# Side-chain swaps in a nanobody against a mechanosensitive channel

The target was a putative small-conductance mechanosensitive channel from Sphingomonadaceae, possibly just one domain of it.

Target sequence: MLGTVFLYVDPTADVARIRAKLVEVTTANARWDKRVVLLQVTDHRADALELRCLLSARNAGVAFDLRCDVREAMLDFLRTEMPEALVRGRQRIETAEGAAMVPFTRPSDAAG

Starting nanobody, numbered sequentially along the chain: EVQLVESGGGLVQAGGSLRLSCVASGIGSSIDNMAWYRQPPGNERDWVATIVLDVTGYADSVKGRFTVSRDNAKNTLYLQMNSLEPEDTATYYCWDMLQQIWGQGTLVTVSS

Co-folded model of the target and the binder:
Amino acid sequence: MLGTVFLYVDPTADVARIRAKLVEVTTANARWDKRVVLLQVTDHRADALELRCLLSARNAGVAFDLRCDVREAMLDFLRTEMPEALVRGRQRIETAEGAAMVPFTRPSDAAG
Amino acid sequence: EVQLVESGGGLVQAGGSLRLSCVASGIGSSIDNMAWYRQPPGNERDWVATIVLDVTGYADSVKGRFTVSRDNAKNTLYLQMNSLEPEDTATYYCWDMLQQIWGQGTLVTVSS
């Protein structure tokens, strides 16, 4: 049984590092049936990348629990070790010296 | 059709090394999302290592001794096995995570 976890991250996020963490947390979880773990960028929005994590488990009930475990582990990782990957709003503010991105956190980007 | 063919198995003394190969062929074949498994005689197939693009993961029993890698020009996945132990005796299989296809296997026997 394949299960999906979606994560939404800042477009500048280091996807390779997030992929490495997914492999680490999934391969350490006893609910994983050792068949499939991979992460793909499946969409690019103006303010976020959509990351699809594909995970396998022996049945639907175990797959649901595995998805919950992995989602929580990945969100904890993003919050504590990669806060720059959290989705942020940006305004381009132009000055005589040049332009800068000014990040802010959008309250509506909660689910993954 | 995608096909996977393993090779490089054989008889080796404990403490020795072997390198296994898995060649992928056929239209749409790739080695981007692959894993190695092994089946000891009379036992179930166990996960050994995973490689997803540039991210690797290993079973605890082989960490530090086994290294998975690939050569994209040859469409070939490798498993370098060092410091082999009799418990590593098994038939080794490569696995394509997206196509869900097994190779035919290559036998590794580690004598004490």

Every structure and binding outcome here came from computation, and none was measured.

## 1. V52->I/L53->Y

With V52->I/L53->Y, predicted affinity for the target stayed about where it was. Both swaps enlarged side chains in the binder's CDR2 loop, adding a carbon at position 52 and an aromatic ring at 53. Neither the starting design nor this candidate settled into a reliable pose, so there were no contacts to compare. The starting design remained the incumbent, the best design so far.

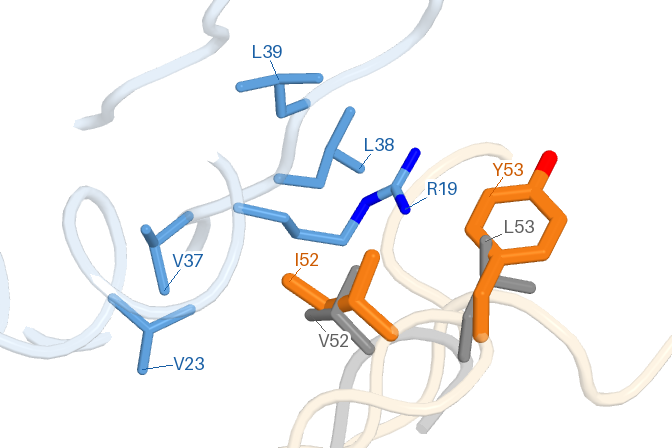
V52->I/L53->Y near target R19, V23, V37, L38 and L39, with old side chains in gray, new ones in orange and target residues in blue. Dashes in these pictures mark polar contacts in a single prediction; some don't hold up in repeat predictions, and the text doesn't count them.

## 2. V52->K

Versus the incumbent, the V52->K candidate was predicted to be the weaker binder. It replaced a compact hydrophobic side chain in CDR2 with a long, positively charged one. Lysine is costly to bury, but both poses were uncertain and could not confirm that explanation. Valine stayed.

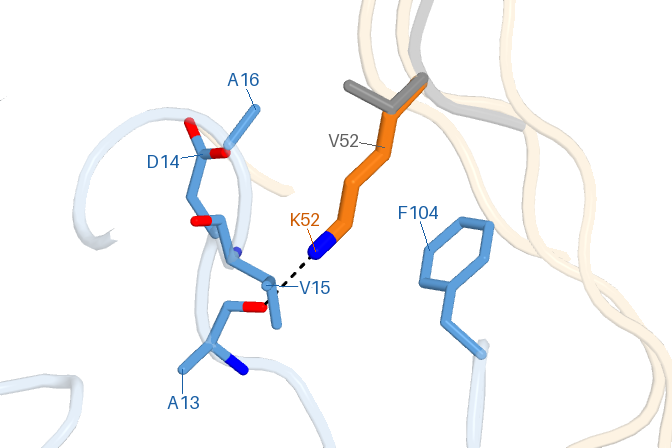
V52->K, with the old binder laid onto the new pose, shown with target A13, D14, V15, A16 and F104.

## 3. G57->A

After G57->A, the binder was predicted to bind more tightly. The design went from having no dependable pose to having one, in which A57 of CDR2 grazed the target's helical residues V23 and T27. Alanine adds a methyl group and restricts the backbone more than glycine does. Since the contact was so light, steadying the loop may have mattered as much as touching the helix. This candidate became the incumbent.

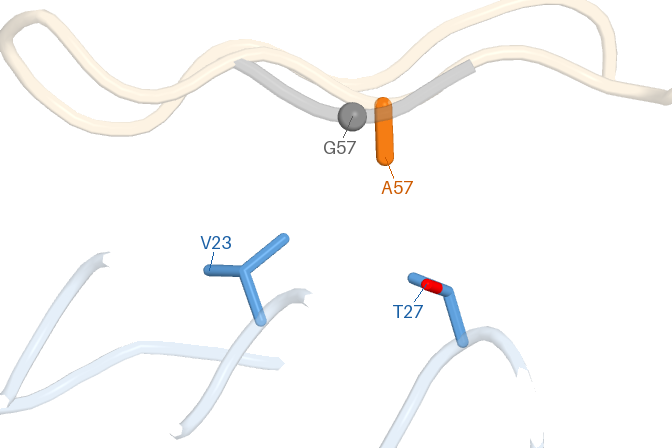
G57->A beside target V23 and T27.

## 4. V52->M/W95->Q

V52->M/W95->Q likely disfavored complex formation, and by a wide margin. In the incumbent, the binder's V52 rested against L38 on a target strand, while W95 in CDR3 hydrogen-bonded to the backbone of the target's loop residue R35. With flexible methionine at one site and smaller, polar glutamine at the other, the model could no longer place the binder reliably. Either swap, or both, could have been responsible, and neither was kept.

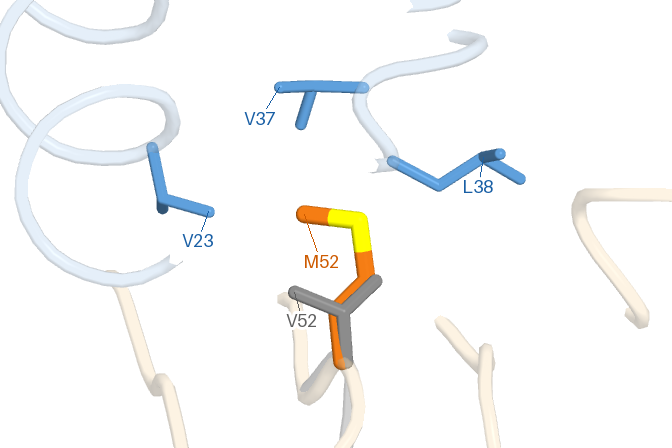
V52->M, with the candidate laid onto the earlier design's pose, near target V23, V37 and L38.

## 5. M97->L

Consider M97->L, which sharply worsened predicted binding. The binder's M97, in CDR3, had lain against V36 and L38 of the target strand, and the leucine candidate had no trustworthy pose. The swap looks conservative because both residues are hydrophobic and similar in size. Leucine is branched, however, and perhaps could not follow a surface that the slender, flexible methionine fitted. M97 was retained.

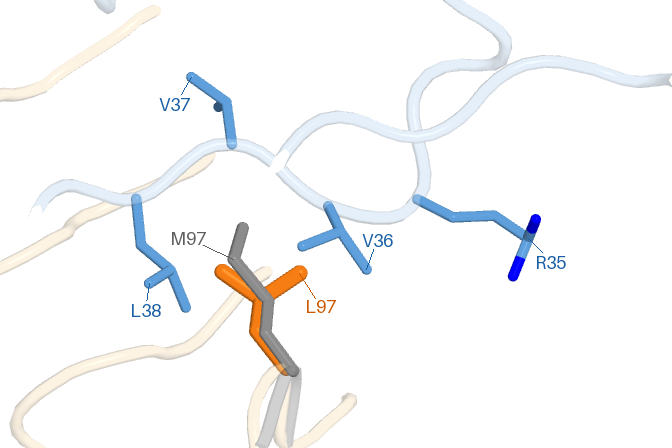
M97->L, with the candidate laid onto the earlier design's pose, near target R35, V36, V37 and L38.

## 6. W95->L

The W95->L candidate's computed affinity sank far below the incumbent's. Tryptophan at this CDR3 position had made the hydrogen bond to the target's R35 backbone, and without it the pose became uncertain. Leucine is hydrophobic too, but lacks both the broad ring and its NH donor, so greasiness alone seemed insufficient. This also showed that replacing W95 could do the predicted damage without any change at binder position 52. The swap was discarded.

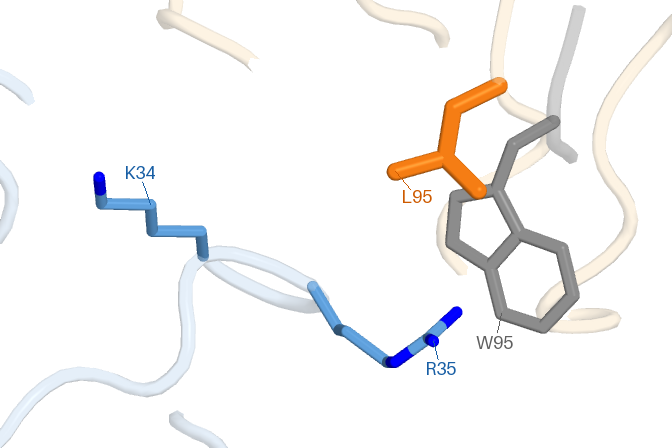
W95->L beside target K34 and R35.

## 7. A57->D

With A57->D, affinity for the target was predicted to fall steeply. The binder's alanine had brushed target V23 and T27, whereas the aspartate candidate found no stable placement. A carboxylate next to those uncharged helix residues would probably shed water without gaining a charged partner, and it would need more room than a methyl group. Alanine stayed.

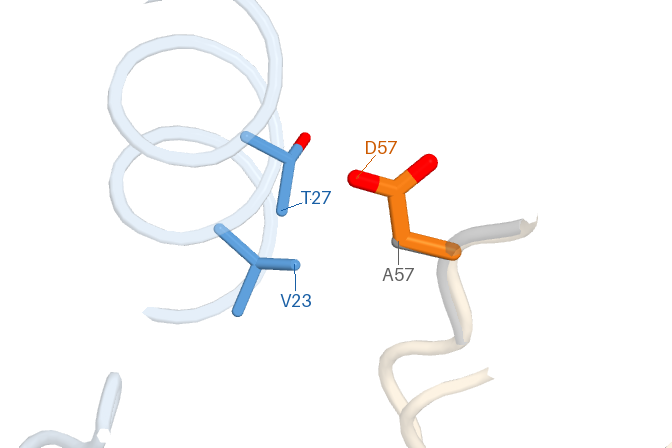
A57->D, with the candidate laid onto the earlier design's pose, near target V23 and T27.

## 8. M97->K

Versus the incumbent, the M97->K candidate was expected to be a much weaker binder. Methionine's contacts with target V36 and L38 gave way to an unresolved pose. Lysine is unbranched and flexible like methionine, but would bring a charge to a hydrophobic patch. Together with the leucine result, this suggested that the site needed both a slim shape and nonpolar character. The incumbent stood.

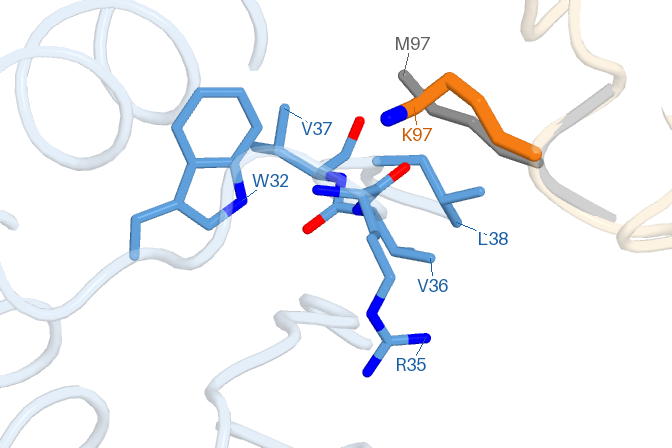
M97->K, with the candidate laid onto the earlier design's pose, near target W32, R35, V36, V37 and L38.

## 9. W95->R

After W95->R, the binder was predicted to bind far more loosely. No credible pose remained to preserve the hydrogen bond to the target's R35 backbone. Arginine has donors to spare, but they sit on a mobile, charged side chain that the target's K34 and R35 might repel. The replacements at binder position 95 all pointed toward a need for a rigid ring holding its donor in place. Tryptophan was kept.

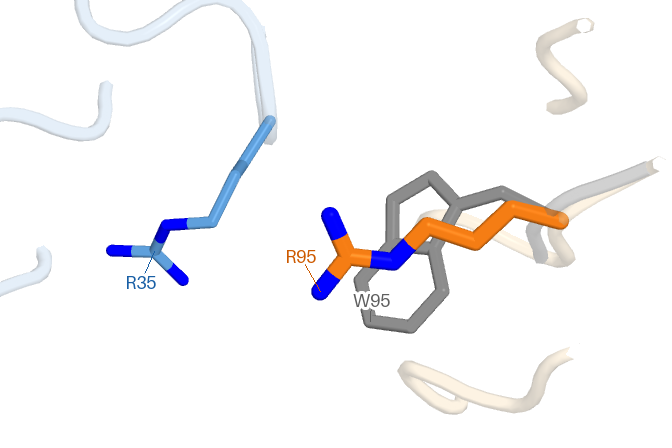
W95->R, with the candidate laid onto the earlier design's pose, beside target R35.

## 10. L98->Y

L98->Y likely disfavored complex formation. The binder's L98, in CDR3, had made a leucine-to-leucine contact with target L38, and with tyrosine the pose lost its definition. A longer, flat ring with a polar tip may have fitted that spot less well. The predicted loss was clear, though milder than those at binder positions 95 and 97, and leucine stayed.

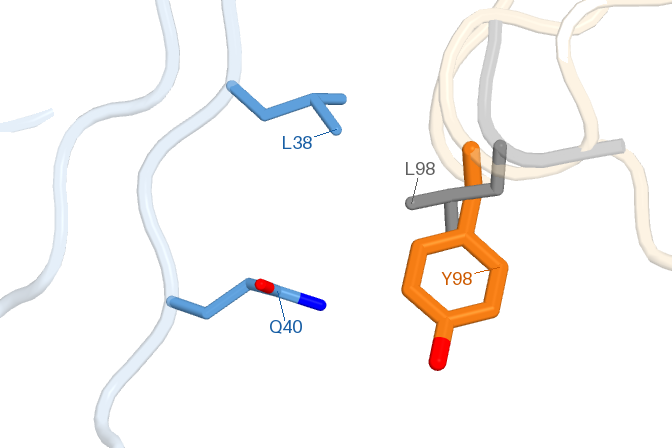
L98->Y beside target L38 and Q40.

## 11. V55->W

Consider V55->W, which was predicted to worsen binding greatly. The binder's V55, in CDR2, had nestled against R19, A20 and V23 on the target helix. The tryptophan candidate could not be placed with confidence. Because valine already reached the helix, the much larger ring probably had nowhere to go without displacing the loop. The swap was dropped.

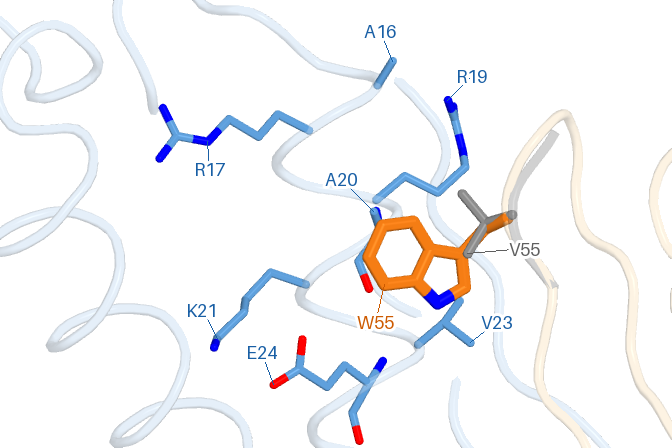
V55->W, with the candidate laid onto the earlier design's pose, near target A16, R17, R19, A20, K21, V23 and E24.

## 12. A57->F

The A57->F candidate's modelled affinity fell below the incumbent's. Alanine's light touch on target V23 and T27 was replaced by an uncertain pose, although the predicted penalty was smaller than for aspartate. A light contact evidently need not mean room to grow. Across glycine, alanine, aspartate and phenylalanine, binder position 57 appeared to suit a small nonpolar side chain best, and A57 remained.

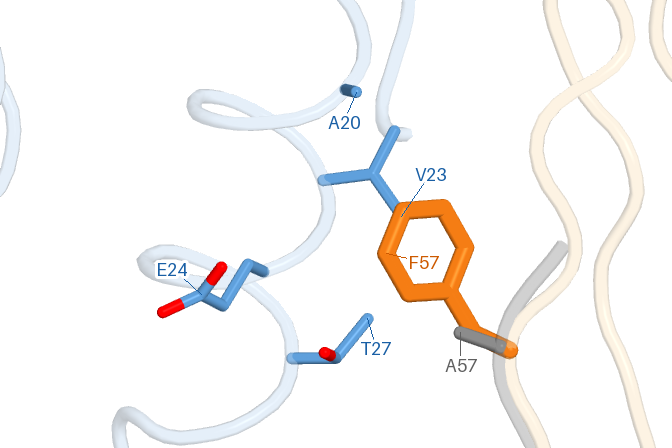
A57->F, with the candidate laid onto the earlier design's pose, near target A20, V23, E24 and T27.

## 13. L53->Y

With L53->Y, predicted affinity for the target increased. This CDR2 position leaned on the target's helical R19 both before and after the swap. The partner was unchanged, so the gain may have come from a better contact, since an aromatic face can lie against arginine's flat, charged end. The same swap had brought no predicted gain in the first candidate, but there it came with V52->I, in a binder that lacked A57 and a settled pose. Y53 was carried forward in the new incumbent.

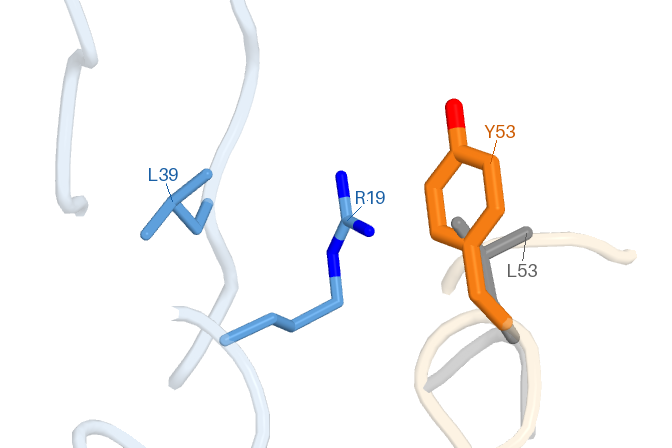
L53->Y beside target R19 and L39.

## 14. V55->A

Versus the incumbent, the V55->A candidate was predicted to be the stronger binder. Alanine kept valine's contacts with target A20 and V23 but gave up the one with R19. Meanwhile, the binder's V52 gained a contact with target V23. Trimming position 55 may have let CDR2 settle more snugly on the helix, which would also fit the poor showing of tryptophan there. This candidate took over as the incumbent.

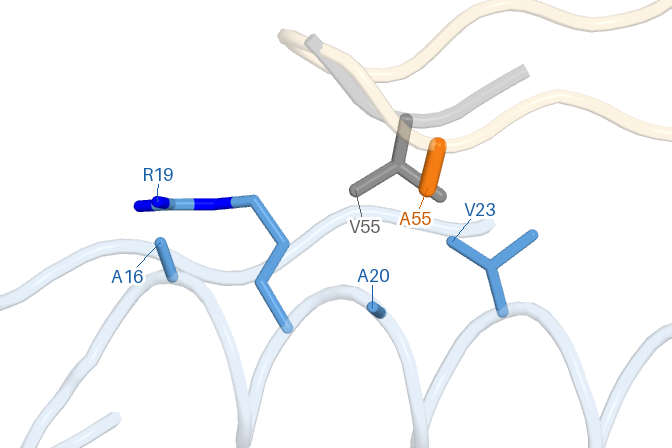
V55->A beside target A16, R19, A20 and V23.

## 15. D32->N/Q100->R

After D32->N/Q100->R, the binder was expected to bind more tightly. Position 32, in CDR1, made no lasting contact with the target as either aspartate or asparagine. In CDR3, Q100 had only skimmed the target's strand residue L2, whereas R100 packed against it, plausibly through its longer hydrocarbon stem. The binder's M97 also picked up a contact with target V37.

The visible changes were in CDR3, but removing a negative charge from CDR1 could have acted indirectly. Neither swap was tested alone, so the credit belonged to the pair, and both entered the incumbent.

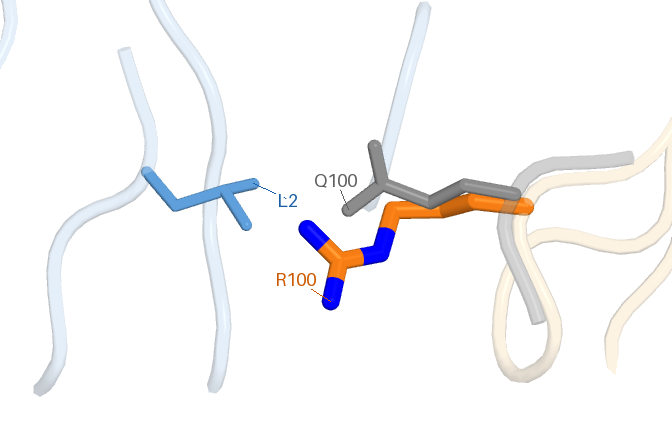
Q100->R beside target L2.

## 16. N33->G

N33->G likely disfavored complex formation. The binder's N33, in CDR1, had rested on target L38, which glycine could only just reach. The binder's M97 regained a contact with that leucine, but apparently did not compensate. Removing the side chain probably left L38 less well covered and may have loosened the loop. Asparagine was retained.

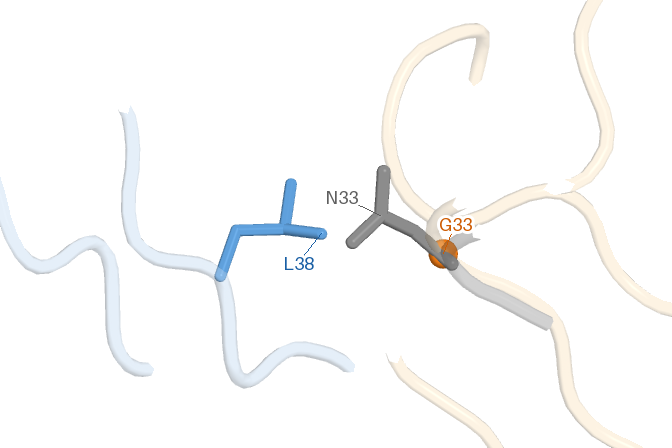
N33->G beside target L38.

## 17. A55->T

Consider A55->T, which left predicted binding about the same. Threonine touched target A20 and V23, just as alanine had. It is close to valine in size, yet matched the alanine that had outperformed valine, so bulk alone could not explain the preferences at binder position 55. The contacts did not reveal what else mattered. The incumbent kept A55.

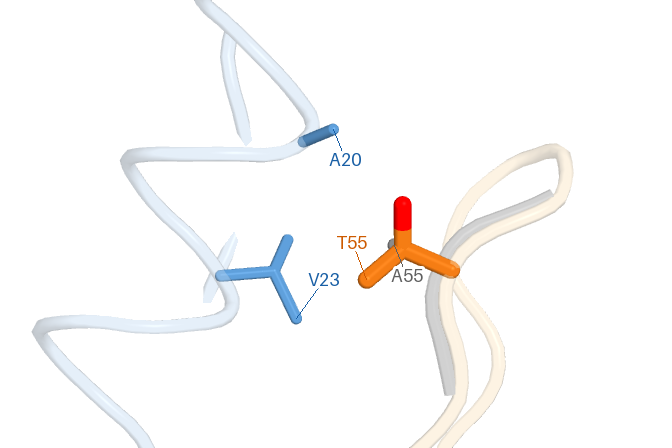
A55->T beside target A20 and V23.

## The resulting design

The best design overall was candidate 15, which carried D32->N/L53->Y/V55->A/G57->A/Q100->R. It was predicted to bind far better than the starting nanobody, and its modelled interface was well defined.

Final sequence: EVQLVESGGGLVQAGGSLRLSCVASGIGSSINNMAWYRQPPGNERDWVATIVYDATAYADSVKGRFTVSRDNAKNTLYLQMNSLEPEDTATYYCWDMLQRIWGQGTLVTVSS

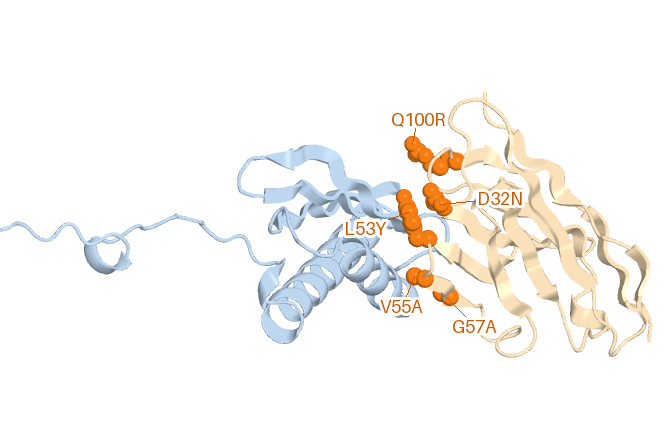
The whole final complex, with the target in pale blue, the binder in pale orange and side chains that differ from the start as orange spheres.

## What this target wants from a binder

Along the target's loop and strand, the predictions favored keeping the core of CDR3 intact. The binder's W95 hydrogen-bonded to the backbone of target R35, and its slim, nonpolar M97 lay across target R35, V36 and V37. Binder L98 and N33 covered target L38, while R100, favored together with N32, reached target L2. In the binder's framework, Y37 hydrogen-bonded to the backbone of target K34 and W47 packed against target W32 and K34, though neither was varied.

Against the target helix, the predictions favored an aromatic tyrosine at binder position 53 for target R19, with small residues nearby: alanine or threonine at 55 for target A20 and V23, and alanine at 57 for target T27. The binder's compact, hydrophobic V52 bridged helix and strand by touching target R19, V23 and V37.

The predictions argued against large rings at binder positions 55, 57 and 98, against the charged residues tried at 52, 57, 95 and 97, and against glycine at 33 or 57. They also disfavored every replacement tried for the binder's W95 and M97, even hydrophobic leucine.